Designing a nanobody against a ketosteroid isomerase homolog

The target is a ketosteroid isomerase homolog from Catalinimonas alkaloidigena. Its site combines strands and a helix rich in hydrophobic side chains with loops that present an aspartate and a phenylalanine. All structures and outcomes here are computed predictions, and none comes from an assay.

Target sequence: MMELTKKQVVAAEEALIAAMRRNDAEALDPMLHDALIFHTPDGQRVTKAMDLDAHRSGGMVVHTFEVRERHVEIVGDTAVLSFHLNGSASVFGQPMDGQFRYLRVWKWLDRRLQVIGGSFIRIE

Starting nanobody sequence: QVQLQESGGGLVQAGGSLRLSCAASGNINSDWPMGWYRQAPGKEREFVAGISSGSTSYADSVKGRFTISRDNAKNTVYLQMNSLKPEDTAVYYCAAASPYSFIIYWGQGTQVTVSS

Predicted structure:
Amino acid sequence: MMELTKKQVVAAEEALIAAMRRNDAEALDPMLHDALIFHTPDGQRVTKAMDLDAHRSGGMVVHTFEVRERHVEIVGDTAVLSFHLNGSASVFGQPMDGQFRYLRVWKWLDRRLQVIGGSFIRIE
Amino acid sequence: QVQLQESGGGLVQAGGSLRLSCAASGNINSDWPMGWYRQAPGKEREFVAGISSGSTSYADSVKGRFTISRDNAKNTVYLQMNSLKPEDTAVYYCAAASPYSFIIYWGQGTQVTVSS
């Protein structure tokens, strides 16, 4: 417990992506720190509440969230991840897709890994 | 920061009409899909109508009665609701989705009540 491992961080990240694919806000809630902030490619600041609300809405149906080129750097109780995400979804009944480069920060807090921040940019 | 503000809700008799407006502000333009959802007491939020740059879509329950439209110069989306029924009673929410991310932004909602 002691020292974070890349295996623990990868498992947490995989669980997060799986929960996002399902729009499972209840599973996401404990994985996200209450003070979380992330930035989107369109310049928006998104909080935990906004992120959970987007998943609860029923306005988006995810078809594909595929992660590749994942890199993990561990700094004490904190992990910095960089990865490519290929996403495909329907939003308001219209198809949308894109490719993104994510930066995501996990921190071991309160005896679990929680996302504390991040950003992503659109590649295509 | 994107913000959405609904207006135009109210009380109306069955068979009547209302027009809802949703004013969008912040870094948003006509590329963003926008739509209307509604939530009746004790029910899940449900899709009503959507508009994107090339098309509109409607829930089966409102087709022929409701019309979504958009004024790109004002960044405003409208929902014209005709032939209203008591079953249309709900809080109506405006929504917008960024084409550059999979994030949905919501307004605070406006109450529509249709009396028999």
């Amino acid at each position: 417990m002691m020292e974070l491992t890349k295996k623990q961080v990868v498992a947490a990240e995989e669980a997060l992506i799986a929960a996002m694919r399902r729009n499972d806000a209840e599973a996401l809630d404990p994985m996200l720190h209450d003070a979380l902030i992330f930035h989107t490619p369109d310049g928006q600041r998104v909080t935990k509440a906004m992120d959970l609300d987007a998943h609860r809405s029923g306005g988006m149906v995810v078809h594909t969230f595929e992660v590749r080129e994942r890199h993990v750097e561990i700094v004490g109780d904190t992990a910095v991840l960089s990865f490519h995400l290929n996403g495909s979804a329907s939003v308001f009944g219209q198809p949308m897709d894109g490719q993104f480069r994510y930066l995501r920060v996990w921190k071991w807090l309160d005896r679990r890994l929680q996302v504390i921040g991040g950003s992503f940019i659109r590649i295509e | 920061q994107v913000q959405l503000q609904e207006s135009g809700g109210g009380l109306v008799q069955a068979g009547g009409s209302l027009r809802l407006s949703c004013a969008a502000s912040g870094n948003i333009n006509s590329d963003w899909p926008m739509g209307w959802y509604r939530q009746a007491p004790g029910k899940e939020r449900e899709f009503v109508a959507g508009i994107s740059s090339g098309s509109t879509s409607y829930a089966d329950s409102v087709k022929g009665r409701f019309t979504i439209s958009r004024d790109n110069a004002k960044n405003t989306v409208y929902l014209q609701m005709n032939s209203l029924k008591p079953e249309d009673t709900a809080v109506y929410y405006c929504a917008a989705a960024s084409p550059y991310s999979f994030i949905i932004y919501w307004g605070q909602g406006t109450q529509v009540t249709v009396s028999s």

Numbering is sequential along each chain, not by an antibody scheme. Target residues are labelled as such, and all others belong to the binder. At the start, the binder's third variable loop, CDR3, reaches from target Asp42 to target Phe92, CDR1 touches both, and CDR2 meets target Gln94. Each mutant is made from and compared with the current lead, initially this starting design.

1. Is predicted binding increased, decreased or unchanged by Pro33Ala + Ser52Trp? Result: Essentially unchanged. In CDR1, alanine rests against target Phe92 as proline does, and in CDR2, tryptophan meets target Gln94 as serine does. The large ring finds no new partner, and neither substitution is kept.

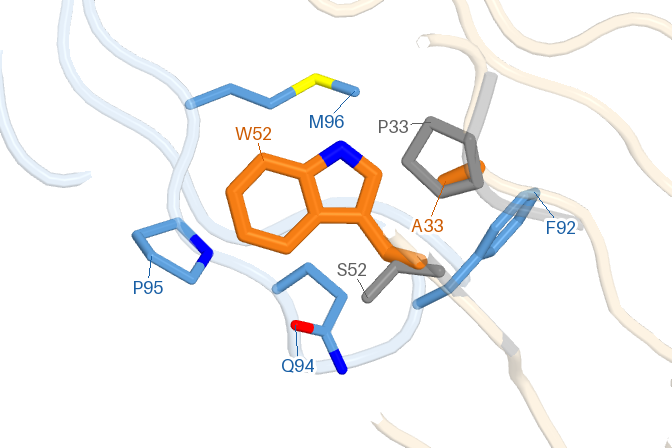
Ser52Trp and Pro33Ala, with old side chains gray and new ones orange, near target Phe92, Gln94 and Met96 in blue. In every panel, a dashed line is a polar contact in that particular model; a bond that most other predictions lack is treated as absent in the text.

2. Is Met34Ile + Ser55Gly likely to gain or lose affinity? Result: Likely neither; predicted affinity holds. Position 34 in CDR1 only grazes target Phe92 either way. Glycine gives up the hydrogen bond from Ser55 in CDR2 to target Gln94, suggesting that this bond contributes little. The current lead stays.

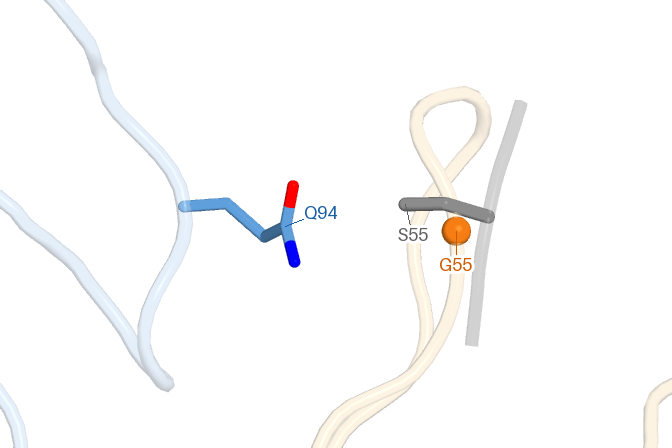
Ser55Gly beside target Gln94.

3. Should Ser57Asp + Ser98Thr + Ile104Ala be avoided? Result: Yes, predicted binding drops. The mutant cannot be placed reliably on the target, so only the old contacts offer clues. Ser57 is peripheral, Ser98 hydrogen-bonds to target Asp42, and Ile104 lies against target Gly59, Met60, Val91 and Phe92. Disturbing that bond or shrinking that hydrophobic side chain could be responsible.

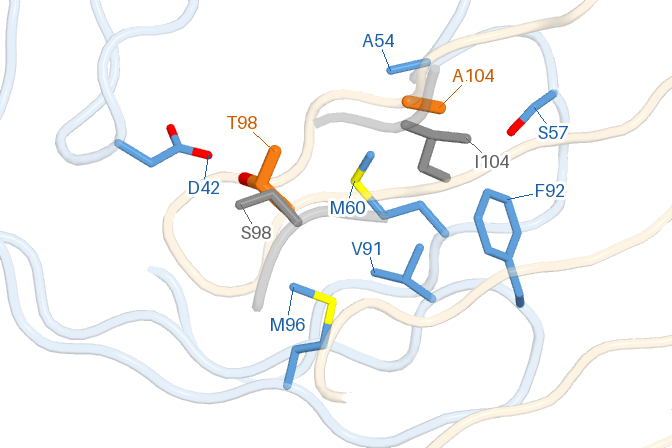
Ile104Ala and Ser98Thr with target Asp42, Met60, Val91 and Phe92.

4. What does Tyr100Val + Phe102Arg do to modelled affinity? Result: Lowers it. In the current lead, Tyr100 touches target Asp42, while Phe102 sits in a pocket lined by target Met60, Phe65, Ala89, Met96 and Phe100. No dependable complex emerges for the mutant, but a charge would plausibly be costly in such oily surroundings.

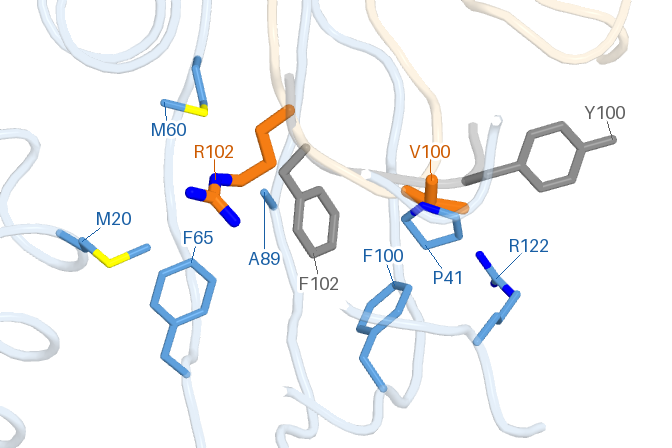
Phe102Arg and Tyr100Val with target Pro41, Met60, Phe65 and Phe100.

5. Does Tyr100Leu + Ile104Leu leave predicted binding better or worse than the current lead's? Result: Neither; it looks about equal. Leu100 touches target Pro41 as well as Asp42. Leu104 keeps target Gly59 and Phe92 and trades target Met60 and Val91 for Ala54. Both positions seem to accept another hydrophobic shape, though neither substitution is adopted.

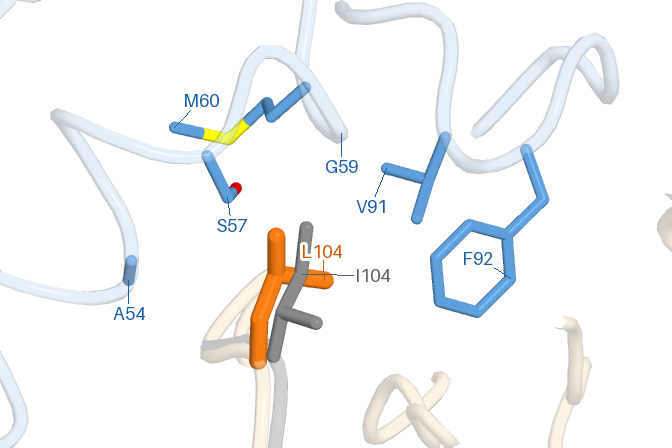
Ile104Leu among target Ala54, Gly59, Met60 and Phe92.

6. How would you classify the effect of Ser101Asp + Phe102Met on computed binding? Result: Decreased. Ser101 originally touches target Phe120, and Phe102 occupies the hydrophobic pocket. The mutant's placement is uncertain, but aspartate may be repelled by nearby target Asp42, and flexible methionine may fill the pocket less well than a ring.

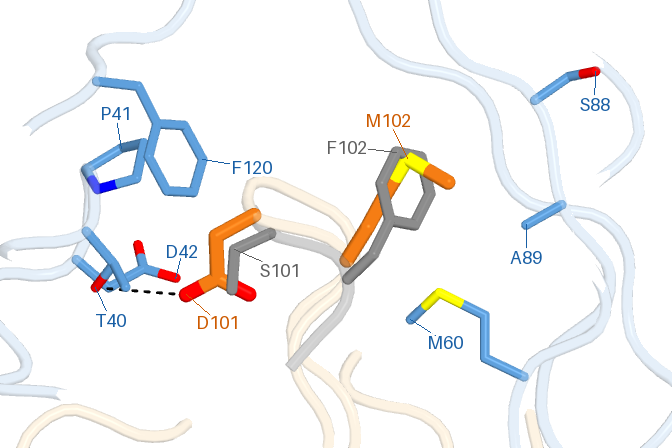
Phe102Met and Ser101Asp with target Asp42, Met60, Ala89 and Phe120.

7. Would you expect Ser52Asp + Ala95Asn + Ile104Val to gain or lose affinity? Result: It is predicted to lose a great deal. Ser52 meets target Gln94 in the current lead, and Ala95 and Ile104 both touch target Phe92. With no trustworthy mutant structure, one can only infer that a larger, polar residue at 95 and a shorter one at 104 may suit that ring poorly.

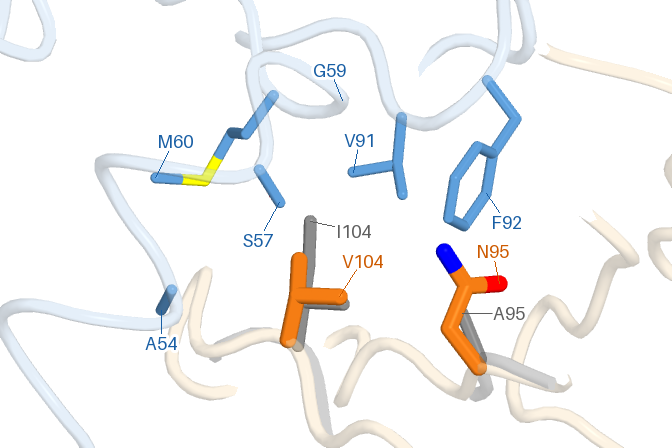
Ile104Val and Ala95Asn near target Met60, Val91 and Phe92.

8. Should Gly35Thr + Tyr100Phe + Tyr105His be avoided? Result: Yes, modelled binding falls. Beforehand, Gly35 skims target Phe92, Tyr100 meets target Asp42, and Tyr105 rests on target Gln44 and Met50. The new contacts are unresolved. Threonine might crowd the target's ring, or histidine might cover less surface than Tyr105.

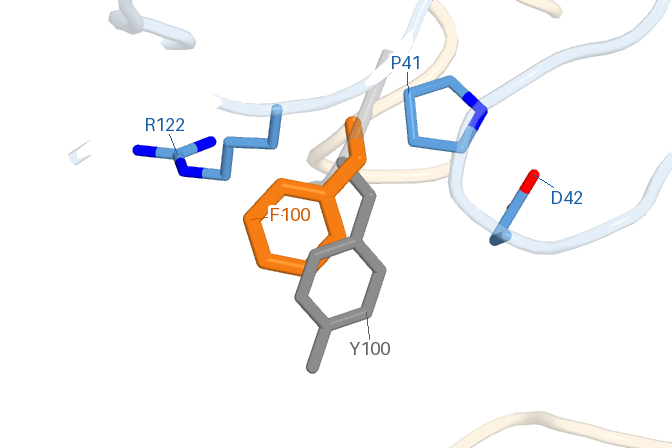
Tyr100Phe near target Pro41, Asp42 and Arg122.

9. What does Tyr100Arg + Ile103Phe do to predicted affinity? Result: Raises it. Arg100 turns a simple contact with target Asp42 into a salt bridge. Where Ile103 reaches only target Phe38, Phe103 also meets target Thr40, Val46, Met50, Asp51 and Ala54, apparently filling space between strands and helix. Ser101 and Tyr105 gain hydrogen bonds to target Asp42 and Thr40, respectively. Either substitution could drive the gain, and this mutant becomes the current lead.

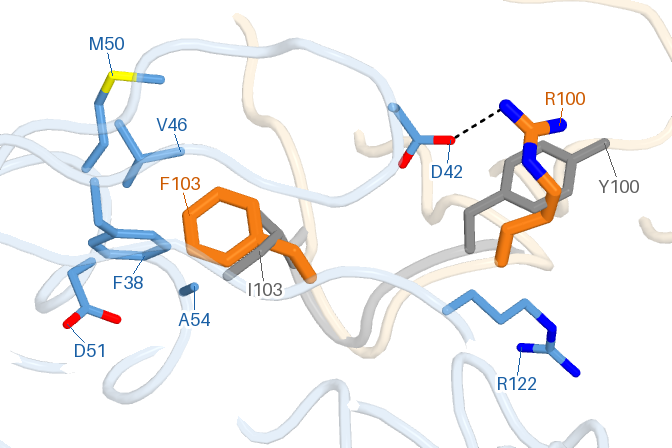
Ile103Phe and Tyr100Arg with target Phe38, Asp42, Val46 and Met50.

10. Is binding predicted to be better or worse with Ser52Thr + Ser101Arg + Phe102Tyr? Result: Far worse. No convincing binding arrangement is found. Arginine may be too large for the niche where Ser101 bonds to target Asp42 and touches target Pro41 and Phe120, while tyrosine would bring a hydroxyl into the hydrophobic pocket. The role of Thr52, near target Gln94, cannot be separated out.

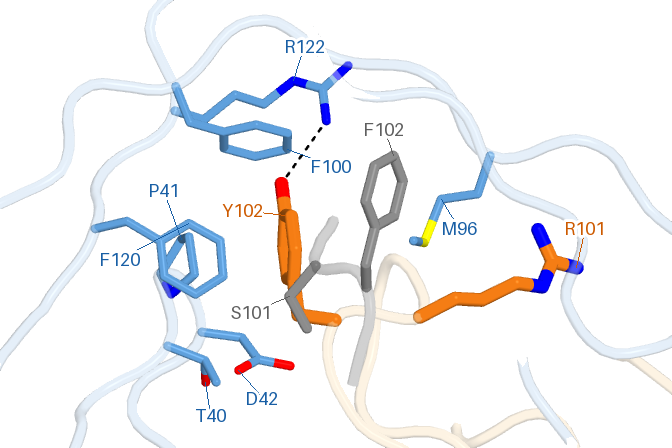
Phe102Tyr and Ser101Arg with target Asp42, Met96, Phe100 and Phe120.

11. Is computed binding increased, decreased or unchanged by Pro33Ala + Met34Phe? Result: About unchanged. Ala33 keeps target Phe92 but loses the contact proline now makes with target Met96, and position 34 remains marginal. Phe47 picks up target Phe92 while Ala97 releases target Val91, so gains and losses may cancel. The current lead stands.

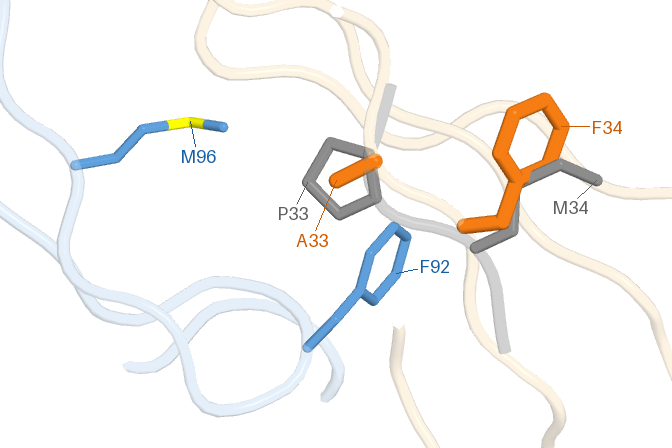
Pro33Ala and Met34Phe beside target Phe92 and Met96.

12. Is Pro33Ala + Ser52Tyr + Ile104Pro likely to gain or lose affinity? Result: It is predicted to gain. Tyr52 retains target Gln94 and extends to target Met96, which position 33 gives up. Pro104 keeps target Ala54 and exchanges target Gly59, Met60 and Val91 for Phe92, and it may also stiffen CDR3. Since Pro33Ala appears in earlier neutral mutants, the other two are likelier contributors. All three are carried forward.

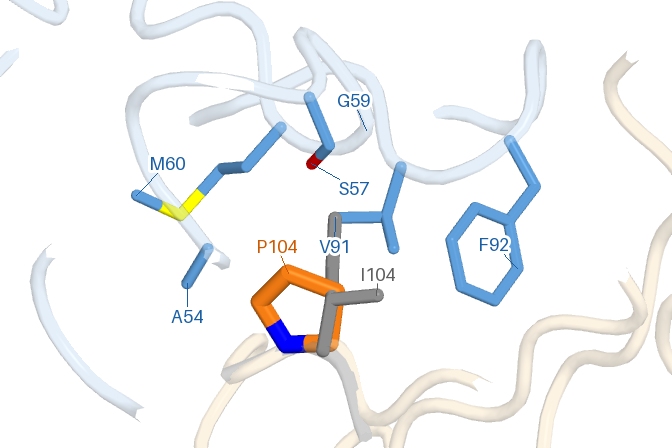
Ile104Pro among target Ala54, Gly59, Val91 and Phe92.

13. Should Gly50Arg + Ser55Thr be avoided? Result: Yes, computed binding weakens. Unlike glycine, Arg50 in CDR2 presses on target Phe92 and Gly93 and hydrogen-bonds to the former's backbone. However, Ala33 and Phe47 lose target Phe92, and Thr55 loses the backbone hydrogen bond to target Gln94. The new contacts seem to displace more useful ones.

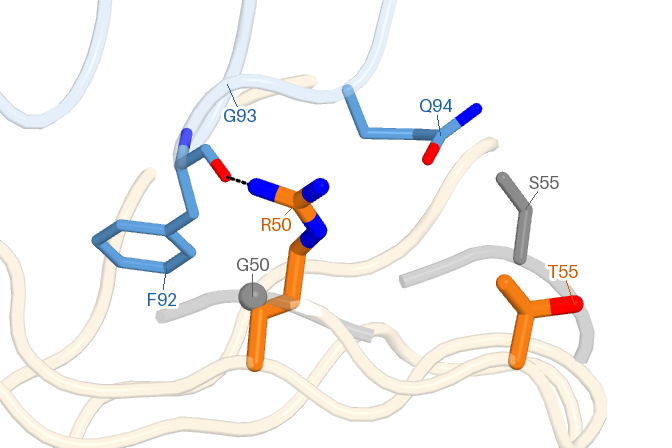
Gly50Arg and Ser55Thr along target Phe92, Gly93 and Gln94.

14. What does Gly26Ser + Met34Phe do to modelled affinity? Result: Raises it. Before and after, position 26 makes no lasting contact and position 34 merely brushes target Phe92, so their own contacts do not explain the gain. Elsewhere, Phe103 regains target Thr40 and Tyr105 bonds to target Asp42 while leaving target Met50, hinting at an indirect effect. Both CDR1 substitutions join the current lead.

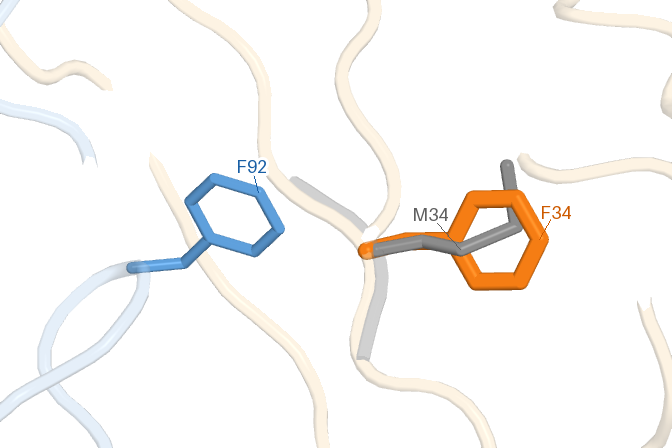
Met34Phe near target Phe92.

15. Does Pro99Asp + Phe102Pro leave predicted binding better or worse? Result: Worse. Asp99 keeps the backbone hydrogen bond to target Arg122 and adds a contact with target Met96. Pro102, however, retains only target Phe100 from the pocket, and Gln1 and Val2 detach from target Arg45 and Gln44. An underfilled pocket is a likely cause.

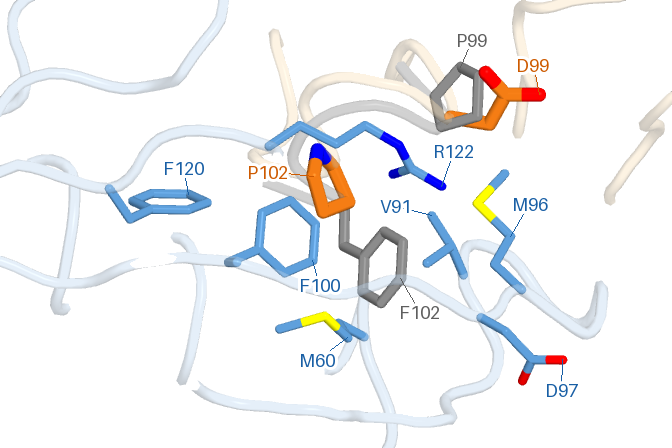
Phe102Pro and Pro99Asp with target Met60, Met96, Phe100 and Arg122.

16. How would you classify the effect of Ala95Leu + Ser101Thr on modelled binding? Result: Greatly decreased. Leu95 still touches target Phe92. Thr101 touches target Asp42 but loses serine's hydrogen bond to it, along with target Pro41 and Phe120. Ser98 and Ser55 also lose their bonds to target Asp42 and Gln94. Extra bulk at tight positions may push the binder out of register.

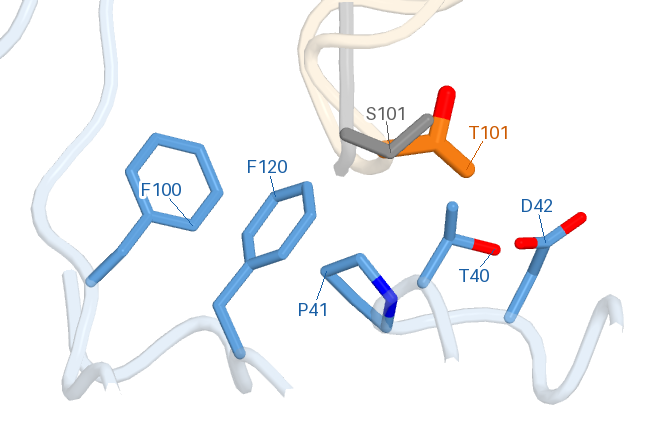
Ser101Thr beside target Pro41, Asp42 and Phe120.

17. Would you expect Gly50Asn + Ser101Arg to gain or lose affinity? Result: A large loss is predicted. The mutant settles into no credible complex. Gly50 lies at the edge of target Phe92 and Gln94, and Ser101 bonds to target Asp42. Crowding at 101 would fit mutant 10, although crowding at 50 would also fit mutant 13.

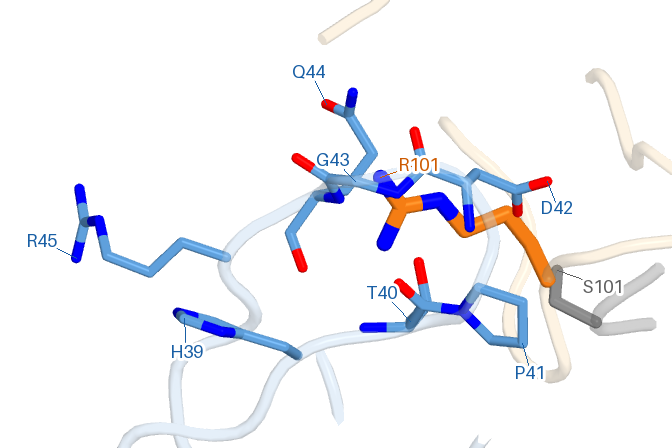
Ser101Arg, laid onto the earlier design's pose, near target Thr40, Pro41 and Asp42.

18. Should Ser98Val + Pro104Gln + Tyr105Arg be avoided? Result: Yes, predicted binding drops sharply. The mutant's geometry is unclear, but valine lacks the hydroxyl that Ser98 offers target Asp42. Glutamine puts a polar chain where Pro104 meets target Ala54 and Phe92, and arginine may not reproduce the bonds from Tyr105 to target Thr40 and Asp42. Any of these could contribute.

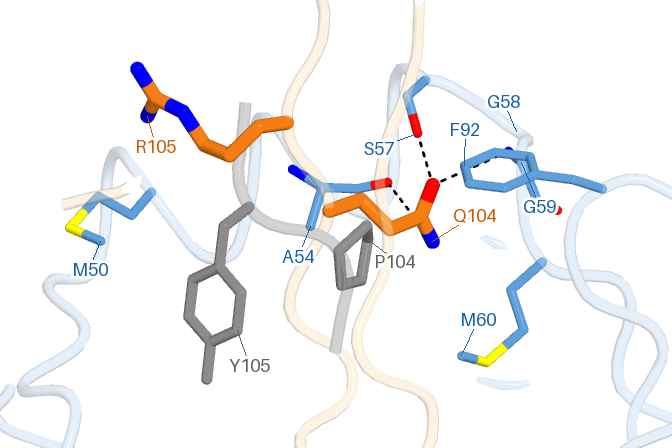
Pro104Gln and Tyr105Arg with target Met50, Ala54 and Phe92.

The best design is mutant 14, which is predicted to bind far better than the start. It carries Gly26Ser + Pro33Ala + Met34Phe + Ser52Tyr + Tyr100Arg + Ile103Phe + Ile104Pro.

Final sequence: QVQLQESGGGLVQAGGSLRLSCAASSNINSDWAFGWYRQAPGKEREFVAGIYSGSTSYADSVKGRFTISRDNAKNTVYLQMNSLKPEDTAVYYCAAASPRSFFPYWGQGTQVTVSS

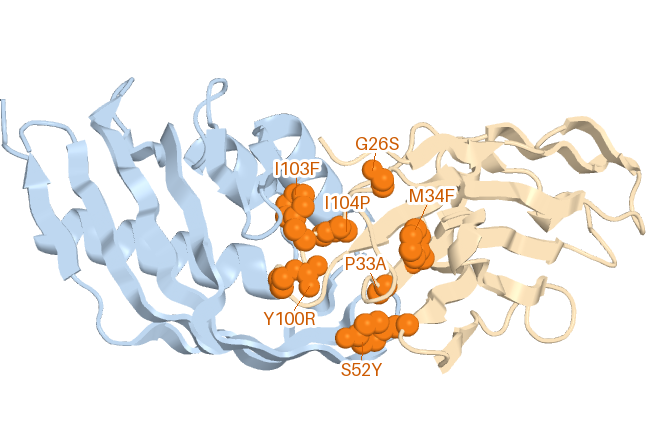
The final complex, with the target pale blue, the binder pale orange and side chains that differ from the start as orange spheres.

Because substitutions always come in groups here, preferences at single positions are inferences. The predictions favor a CDR3 with two aromatic anchors: Phe102 in the pocket formed by target Met60, Met96 and Phe100, and Phe103 against target Phe38, Val46 and Ala54. Around target Phe92 they favor small Ala33, Ala95 and Ala97, aromatic Tyr37 and Phe47 from the framework, and proline at 104, where isoleucine and leucine also serve. Tyr52 extends this surface to target Gln94 and Met96.

Around target Asp42, the predictions favor hydrogen bonds from Ser98, Ser101 and Tyr105. Position 100 appears more tolerant. Arginine suits it, although in the final model it rests against target Arg122 and its earlier salt bridge is absent.

The predictions disfavor combinations that replace Phe102, enlarge Gly50, Ala95 or Ser101, put alanine, valine or glutamine at 104, or replace Ser98 or Tyr105. Overall, they favor rings where the target offers hydrophobic room and small side chains where the fit is already close.